# Antibody mutations at an arginine-rich protein surface

A surface crowded with arginine and lysine poses a chemical problem: its charged groups are costly to strip of water, and its long, flexible side chains offer little fixed shape to grip. The site examined here, on a dinitrogenase iron-molybdenum cofactor biosynthesis domain-containing protein from Pseudomonadota, was such a surface. The binder was an antibody Fv. All structures and outcomes came from computation, and nothing was measured.

Target sequence: MKIAIAVTSSEEDAHVDRRGARAPYYLILTTDSGLSKILSNPVSQDERRVGPQAAAFLVSEGVDEVVAGDFGPKFRAELENNKITCTEMTGTASQVIDKLMS

Starting Fv: VH: DVQLKQSGSSLVQPSQSLSVTCTVSGFSLTDYNVHWVRQSPGKGLEWLGVINDDGSATYNAAFISRLSITKDNSKSQVFFKMNSLQARDTAIYYCARDLDDDDIPSGMDYWGQGTSVTVSS VL: DIQVTQTPSSLSASLGGKVTITCKTSQDIRESLAWYQHKPGKGPRLLIHYASELQPGIPSRFSGSGSGRDYSFSISNLEPEDIATYYCLQVYGDYTFGGGTKLEIK

Predicted complex (target, then binder):
């Protein structure tokens, strides 16, 4: 199972970004192995259609779930149309990973 | 260049309708929402409504019974119509582009020049 | 309906000084707040969105902060061009302007 966590930076233990589609980075957690990697969000600075485009990017990465502080309506709809779970959480990435892995 | 150009000033008699056309350039109406805001004497800015990229519209509850916002994507035009104007509706009316779409609403970045509307007594 | 209370309604300040304007909301709006400058004869100018993010080309002497229900906007090193009326706009779910703050420079 792959989980994308929207994060505010590429630093160790960054905070979960409130912006699900415009977060500068996604931390990709593979729950079976516990391995994680960080990806730059290619659409975070686009002027328009960020929700659908971010969803398309996450679909292409094989993501099953997205964790963020909030989800815009078109971002949420596109994720749900692709059977990707939208989960609202706050805190640091390590706090969120601990909850998701327990 | 992003621009929003509005139809000119209007003198309207009480209980008549106001129509304002906002012609946009530098962006597509299929990608951005467009808002309507007014500034009345003695009051500040007041949000009236928005037409979304998908063609749906949302209105301020105080105006919903007499306000209609529509658009023609191929002509890059947004149409604002308000019925039953009274003296208190004398204001400058603006159209404005939404800053972001569909992630987190962030306000309006580009504004039209305004249309001065006077409701005569 | 989200209510927005902007204070003060007017300010008078000296050149080179600092002013602070406050917006309080009736519920948590999750930093979904913008600040505008409005001068007579011109359309409103967006200064700050998302509570604290400066628009491109806006001088850094303008700043915004806050969270939840309490938001602040400040202008430091006041200049004559800053004479204007300032508004906050909450954009959480719907759209509500504050009552405005008229700034004068003495």
């Amino acid at each position: 199972m792959k989980i994308a966590i929207a994060v505010t930076s590429s630093e160790e233990d960054a905070h979960v970004d409130r912006r699900g589609a415009r977060a500068p980075y996604y931390l990709i957690l593979t729950t079976d192995s516990g391995l994680s990697k960080i990806l730059s969000n290619p659409v975070s600075q686009d002027e328009r259609r960020v929700g659908p485009q971010a969803a398309a990017f996450l679909v292409s990465e094989g993501v099953d779930e997205v964790v963020a502080g909030d989800f815009g309506p078109k971002f949420r709809a596109e994720l749900e149309n692709n059977k990707i779970t939208c989960t609202e959480m706050t805190g640091t990435a390590s706090q969120v990973i601990d909850k998701l892995m327990s | 260049d992003v621009q929003l150009k509005q139809s000119g000033s209007s003198l309207v008699q009480p209980s008549q309708s106001l129509s304002v056309t906002c012609t946009v350039s530098g962006f597509s109406l299929t990608d951005y929402n467009v808002h309507w805001v007014r500034q009345s004497p003695g009051k500040g800015l007041e949000w009236l409504g928005v037409i979304n990229d998908d063609g749906s519209a949302t209105y301020n509850a105080a105006f919903i019974s007499r306000l209609s916002i529509t658009k023609d994507n191929s002509k890059s035009q947004v149409f604002f119509k308000m019925n039953s104007l009274q003296a208190r509706d004398t204001a400058i009316y603006y159209c404005a582009r939404d800053l972001d779409d569909d992630d987190i609403p962030s306000g309006m970045d580009y504004w039209g020049q305004g249309t001065s509307v006077t409701v005569s007594s | 309906d989200i209510q927005v209370t902007q204070t003060p309604s007017s300010l008078s300040a000296s050149l080179g000084g600092k002013v602070t304007i406050t917006c309080k909301t009736s519920q948590d709006i999750r930093e979904s707040l913008a600040w505008y400058q409005h001068k007579p004869g011109k359309g409103p100018r967006l200064l700050i969105h998302y509570a604290s993010e400066l628009q491109p080309g806006i001088p850094s002497r303008f700043s915004g902060s806050g969270s939840g229900r309490d938001y602040s906007f400040s202008i430091s090193n006041l200049e004559p061009e800053d004479i204007a009326t300032y508004y906050c706009l909450q954009v959480y779910g719907d759209y509500t302007f504050g009552g405005g703050t008229k700034l004068e420079i003495k």

Binder residues are marked HC (heavy chain) or LC (light chain), and unmarked residues belong to the target. Numbering is sequential along each chain rather than by an antibody scheme. Each mutant was built on, and compared with, the best design so far, called the reference.

## HC D31->W and HC D53->Y

HC D31, in CDR-H1, formed a salt bridge with R48, and HC D53, in CDR-H2, formed one with K74. Making both aromatic was predicted to be harmless but no improvement, so the reference stayed. HC W31 packed against R49 and K74, HC Y53 lay against P73 and K74, and HC Y32 lost contact with R48. The new packing may have roughly offset the lost salt bridges.

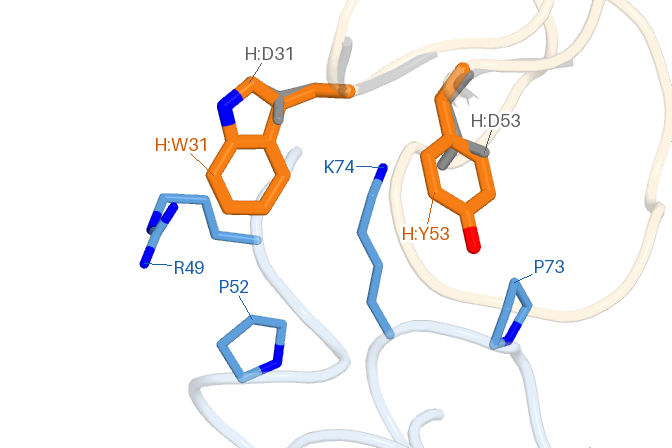
HC D31->W and HC D53->Y are shown near R49, P73 and K74, with old side chains gray, new ones orange and target residues blue. Only one of the repeated predictions is pictured each time, with dashes for its possible hydrogen bonds; a bond that most other predictions lack is treated as absent in the text.

## HC D102->Q and HC D103->Y

In CDR-H3, HC D102 rested against K74, while HC D103 contacted R22 and hydrogen-bonded to its backbone. The mutant ranked lower. It could not be placed reliably on the target, although removing two negative charges beside a basic surface was a plausible cause.

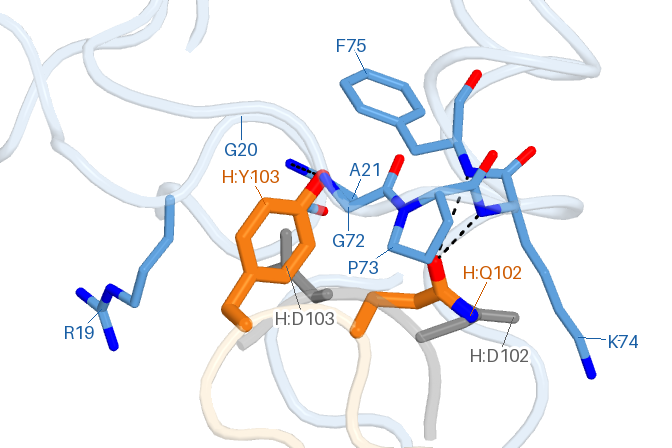
HC D102->Q and HC D103->Y are shown near R19, P73 and K74.

## LC R30->Q and LC Y50->W

LC R30, in CDR-L1, lay against R18 and hydrogen-bonded to the G69 backbone. LC Y50, in CDR-L2, packed against R18 and R19. This mutant ranked far higher and became the reference. LC Q30 kept the R18 contact without the G69 bond, LC W50 met both arginines, and LC Y92 now reached R18. Glutamine probably relieved repulsion between like charges, and the larger indole may have offered the arginines a better aromatic face, but the two effects were not separated.

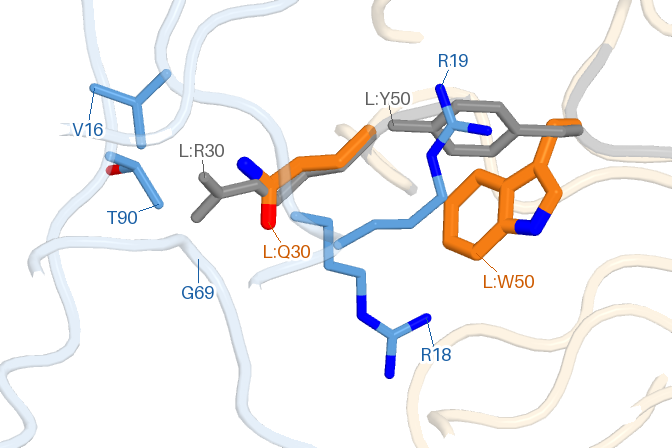
LC R30->Q and LC Y50->W are shown near R18, R19 and G69, with the old binder overlaid on the new pose.

## LC S32->V and LC Y92->F

LC S32 hydrogen-bonded to R18, and LC Y92, in CDR-L3, packed against the same arginine. Removing both hydroxyl groups was predicted to be harmful. LC V32 and LC F92 both contacted R18, but the serine's hydrogen bond was gone, suggesting that nonpolar contact alone served this arginine less well.

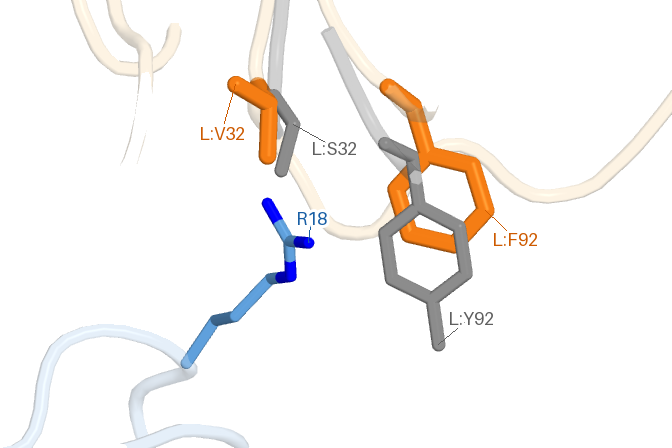
LC S32->V and LC Y92->F are shown beside R18.

## HC D101->R and HC D102->T

In the current reference, HC D101 formed a salt bridge with R48 and bonded through its own backbone to K74. HC D102 hydrogen-bonded to the backbones of R49, V50 and G51. The mutant ranked far lower. HC R101 only grazed R49, and HC T102 kept the V50 bond but not the others. Charge reversal among target arginines and the lost backbone bonds could both have contributed.

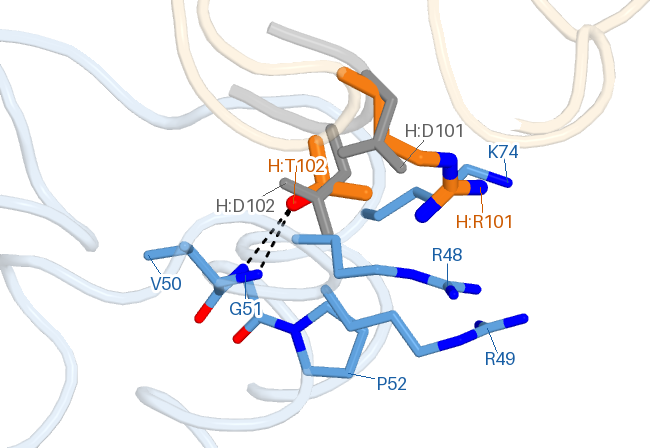
HC D101->R and HC D102->T are shown near R48, R49, V50, G51 and K74.

## LC Q30->N

LC Q30 packed against R18. Shortening it by one methylene was predicted to be very harmful. LC N30 made only marginal contact with R18, G69, D70 and T90. Since the amide was retained, the loss of reach was the likely cause.

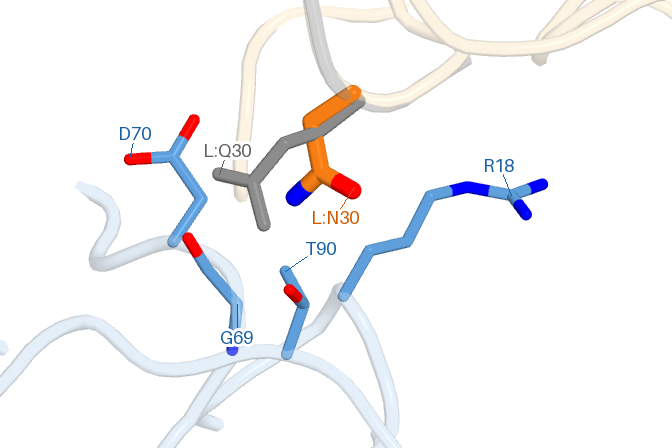
LC Q30->N is shown near R18, G69, D70 and T90, with the old binder overlaid on the new pose.

## HC D103->Y

HC D103 now only skimmed A21, R22, G72 and P73. With tyrosine here, the design ranked lower. HC Y103 packed against P73, and HC D102 gained hydrogen bonds to the K74 and F75 backbones. These gains did not explain the result; the lost negative charge may have mattered at longer range.

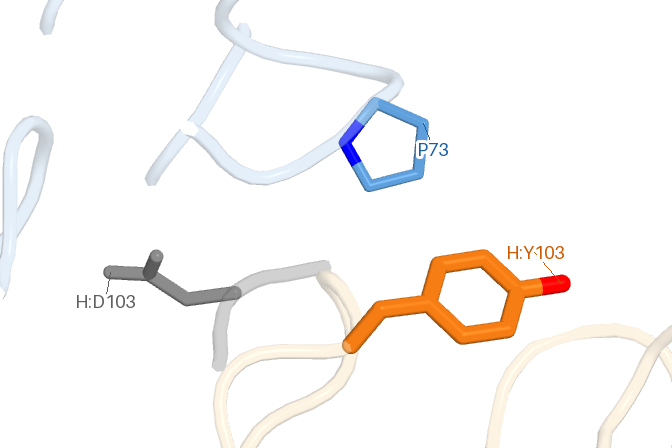
HC D103->Y is shown beside P73, with the old binder overlaid on the new pose.

## LC W50->D

LC W50 lay against R18 and R19. The aspartate mutant ranked far lower and had no dependable pose. Although a carboxylate can pair with arginine, it apparently could not replace a broad aromatic surface here.

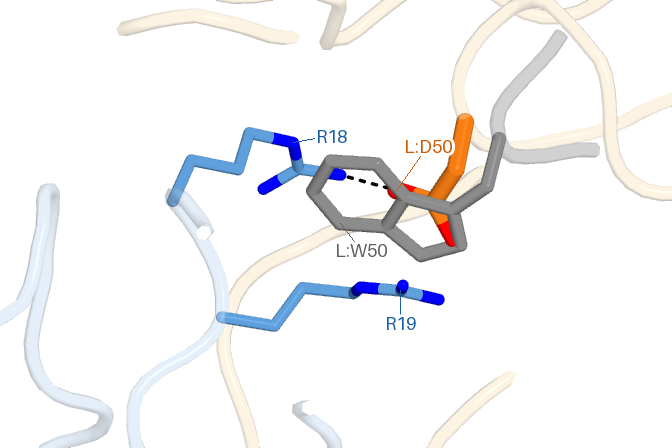
LC W50->D is shown beside R18 and R19.

## HC D101->I

HC D101 held the salt bridge to R48 and a backbone hydrogen bond to K74. Isoleucine was predicted to be strongly harmful, and the placement of the antibody became uncertain. A branched hydrocarbon cannot pair with R48, which pointed to a need for the carboxylate.

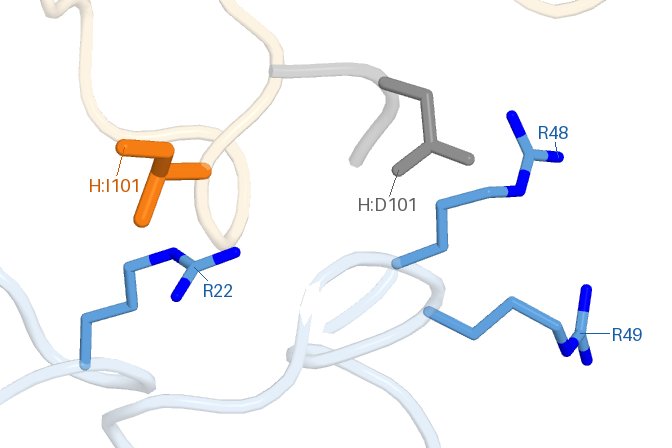
HC D101->I is overlaid on the reference pose near R22, R48 and R49.

## HC D102->Y and HC I104->E

HC D102 bonded to the backbone from R49 to G51, and HC I104 packed against R18, R19 and D70. This pair ranked far lower, with no pose reliable enough to interpret. Net charge was unchanged, so local fit was the likelier problem: tyrosine may have been too bulky, or glutamate poorly suited beside D70.

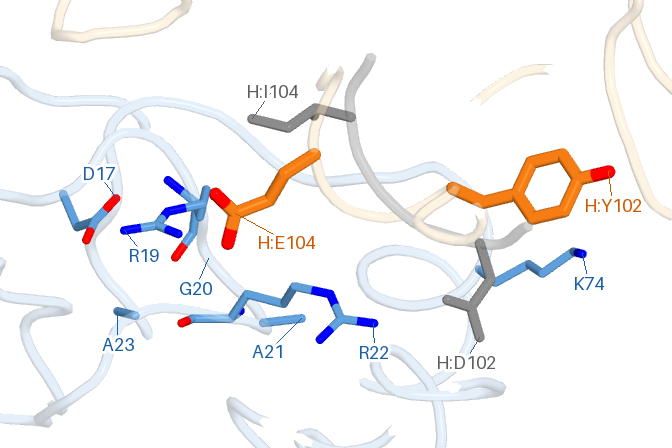
HC D102->Y and HC I104->E are overlaid on the reference pose near D17, R19, R22 and K74.

## HC D53->Y

HC D53 formed a salt bridge with K74. On its own, the tyrosine mutation was predicted to be helpful, and it was carried forward. HC Y53 packed against P73 and K74, probably because its ring suited the proline ring and the lysine's hydrocarbon stem. HC D31->W may have masked this benefit earlier, although the light chain also differed then.

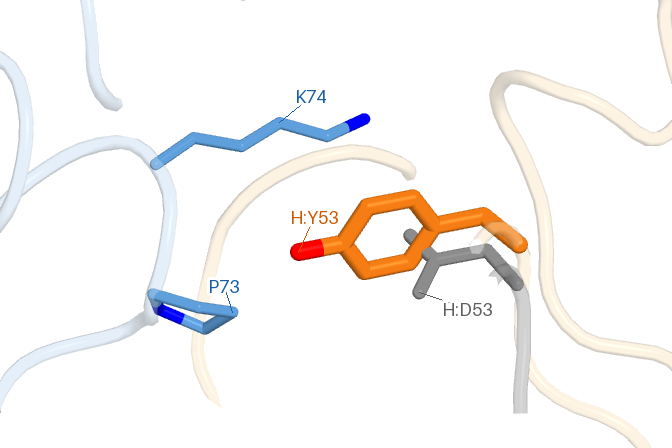
HC D53->Y is shown beside P73 and K74.

## HC Y32->F and HC Y53->N

HC Y32 lightly brushed E47 and R48, while HC Y53 covered P73 and K74. The double mutant ranked lower. HC F32 packed against R48, but HC N53 scarcely reached K74, and HC D101 lost its salt bridge to R48. Both the missing ring and the disturbed CDR-H3 contacts were possible causes.

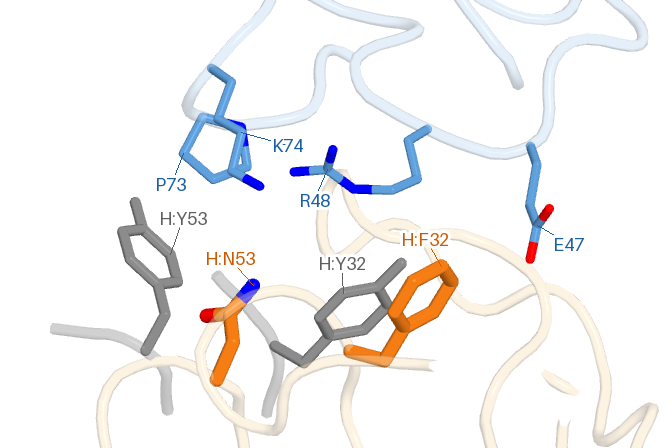
HC Y32->F and HC Y53->N are shown near E47, R48, P73 and K74.

## HC D102->G and LC W50->P

HC D102 sat among R49, V50, P52 and K74, bonding to the V50 and G51 backbones. LC W50 contacted R18 and R19. Together, the mutations were predicted to be very harmful. HC G102 made almost no contact, LC P50 retained only R19, and the HC D101 salt bridge disappeared. Besides removing useful side chains, glycine and proline may have altered the shapes of their loops.

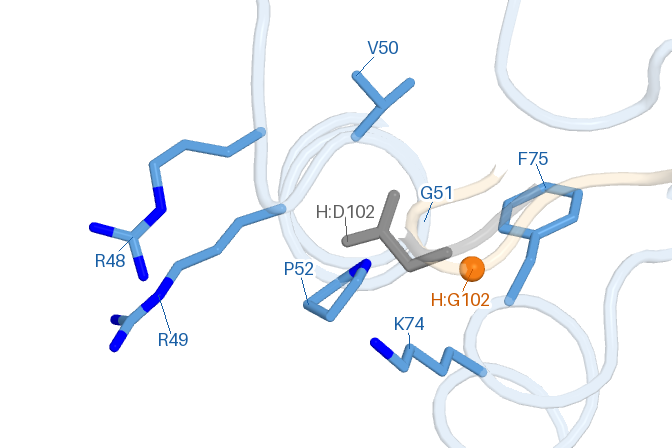
HC D102->G is shown near R49, V50, G51, P52 and K74.

## HC D100->Y and LC V91->T

HC D100, in CDR-H3, formed a salt bridge with R22, and LC V91, in CDR-L3, hardly reached R18. The mutant ranked higher and became the reference. HC Y100 packed against R22, the backbones of LC T91 and LC Y92 hydrogen-bonded to R18, and HC I104 gained contact with F71. The benefit could have come from aromatic packing on R22, closer engagement of R18, or both.

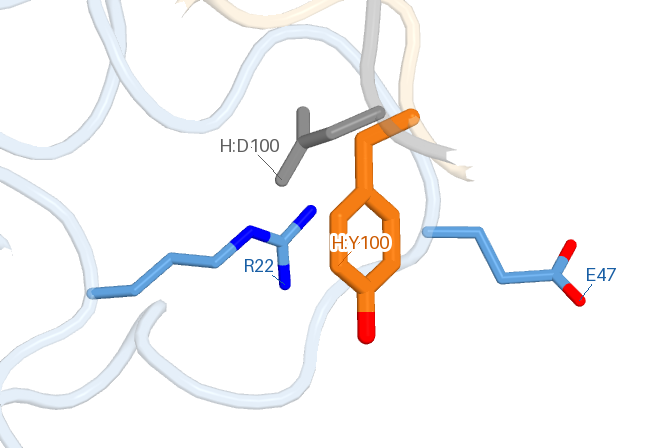
HC D100->Y is shown near R22 and E47.

## HC Y100->F and HC D101->Y

HC Y100 lay against R22. HC D101 paired with R48 and hydrogen-bonded to K74 and the R49 backbone. Changing both left the design ranked far lower, without a trustworthy pose. Loss of the HC D101 carboxylate fitted the earlier results, although the missing HC Y100 hydroxyl may also have mattered.

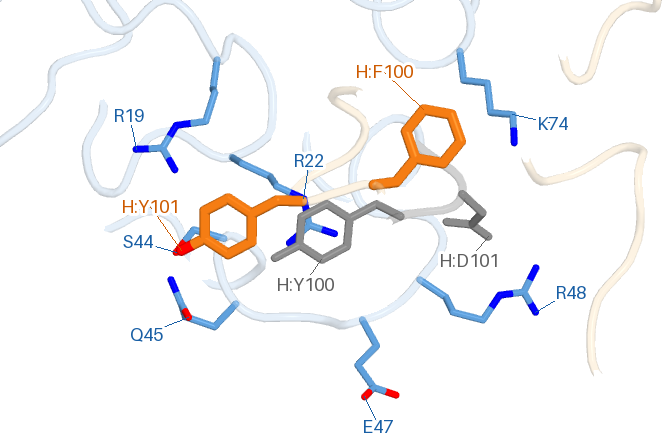
HC Y100->F and HC D101->Y are overlaid on the reference pose near R22, E47, R48 and K74.

## LC E53->D

LC E53, in CDR-L2, formed a salt bridge with R19. The shorter acid was predicted to be harmless, ranking about level with the reference, which was retained. LC D53 fell almost out of contact with R19, suggesting that this bridge contributed little as long as a negative charge remained nearby.

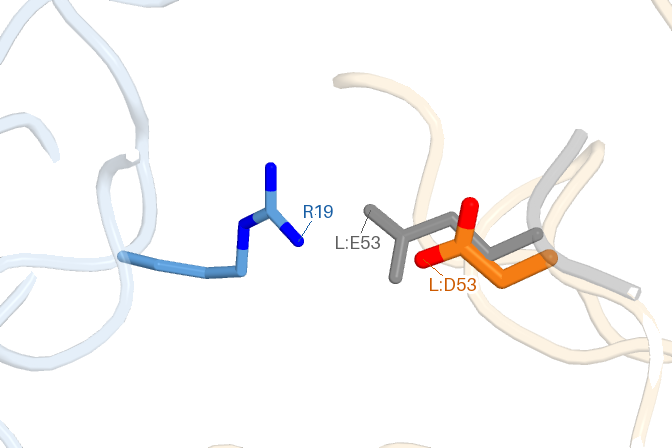
LC E53->D is shown beside R19.

## HC D101->Y and HC D102->I

HC D101 engaged R48, R49 and K74, whereas HC D102 now only grazed R22, V50 and G51. The mutant ranked lower. HC Y101 packed against R49 and HC I102 against P73 and K74, while HC D31 and HC Y53 lost contacts with K74. The added packing apparently did not repay these losses and that of the R48 salt bridge.

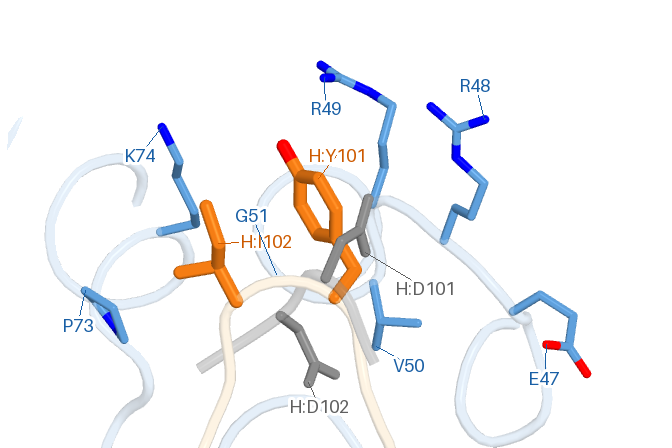
HC D101->Y and HC D102->I are shown near R48, R49, P73 and K74.

## HC D31->Y and HC D103->R

HC D31 formed a salt bridge with R48 and a backbone hydrogen bond to K74, while HC D103 lay at the fringe of G72 and P73. The combination was predicted to be highly harmful, and no reliable pose emerged. Removing two acids and adding an arginine probably worsened the charge match with the site.

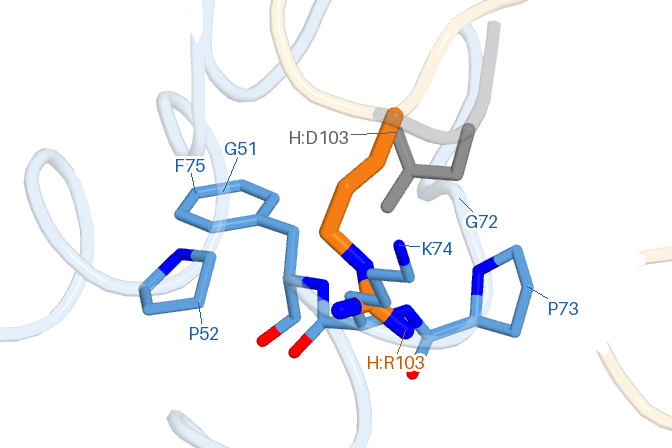
HC D103->R is overlaid on the reference pose near G72, P73, K74 and F75.

## The final design and the preferences of the site

The best design carried HC D53->Y, HC D100->Y, LC R30->Q, LC Y50->W and LC V91->T. It ranked far higher than the starting Fv, and its interface was predicted with confidence.

Final Fv: VH: DVQLKQSGSSLVQPSQSLSVTCTVSGFSLTDYNVHWVRQSPGKGLEWLGVINYDGSATYNAAFISRLSITKDNSKSQVFFKMNSLQARDTAIYYCARDLYDDDIPSGMDYWGQGTSVTVSS VL: DIQVTQTPSSLSASLGGKVTITCKTSQDIQESLAWYQHKPGKGPRLLIHWASELQPGIPSRFSGSGSGRDYSFSISNLEPEDIATYYCLQTYGDYTFGGGTKLEIK

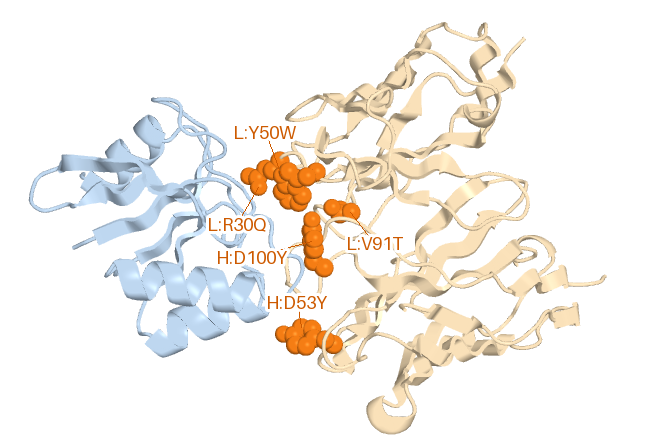
The final complex is shown with the target pale blue, the binder pale orange and the side chains that differ from the start as orange spheres.

Around R18 and R19, the predictions favored aromatic and neutral polar side chains: a broad ring at LC W50 and an amide with sufficient reach at LC Q30, each supported by a single mutant. LC S32 and the backbones of LC T91 and LC Y92 supplied hydrogen bonds to R18, and HC I104 added nonpolar packing. Elsewhere, the predictions favored aspartate at HC D101, facing R48, and tyrosine at HC Y53, against P73 and K74. HC Y100 against R22 was favored jointly with LC T91.

The changes to avoid were replacing HC D101, shortening LC Q30 and removing the LC W50 ring. Every mutant that added arginine to CDR-H3 or replaced HC D102 or HC D103 also ranked lower, although HC D102 was never changed alone. Even on this basic surface, the predictions did not favor acids everywhere: they favored an acidic stretch in CDR-H3, flanked by aromatic rings against the target's arginines and lysine.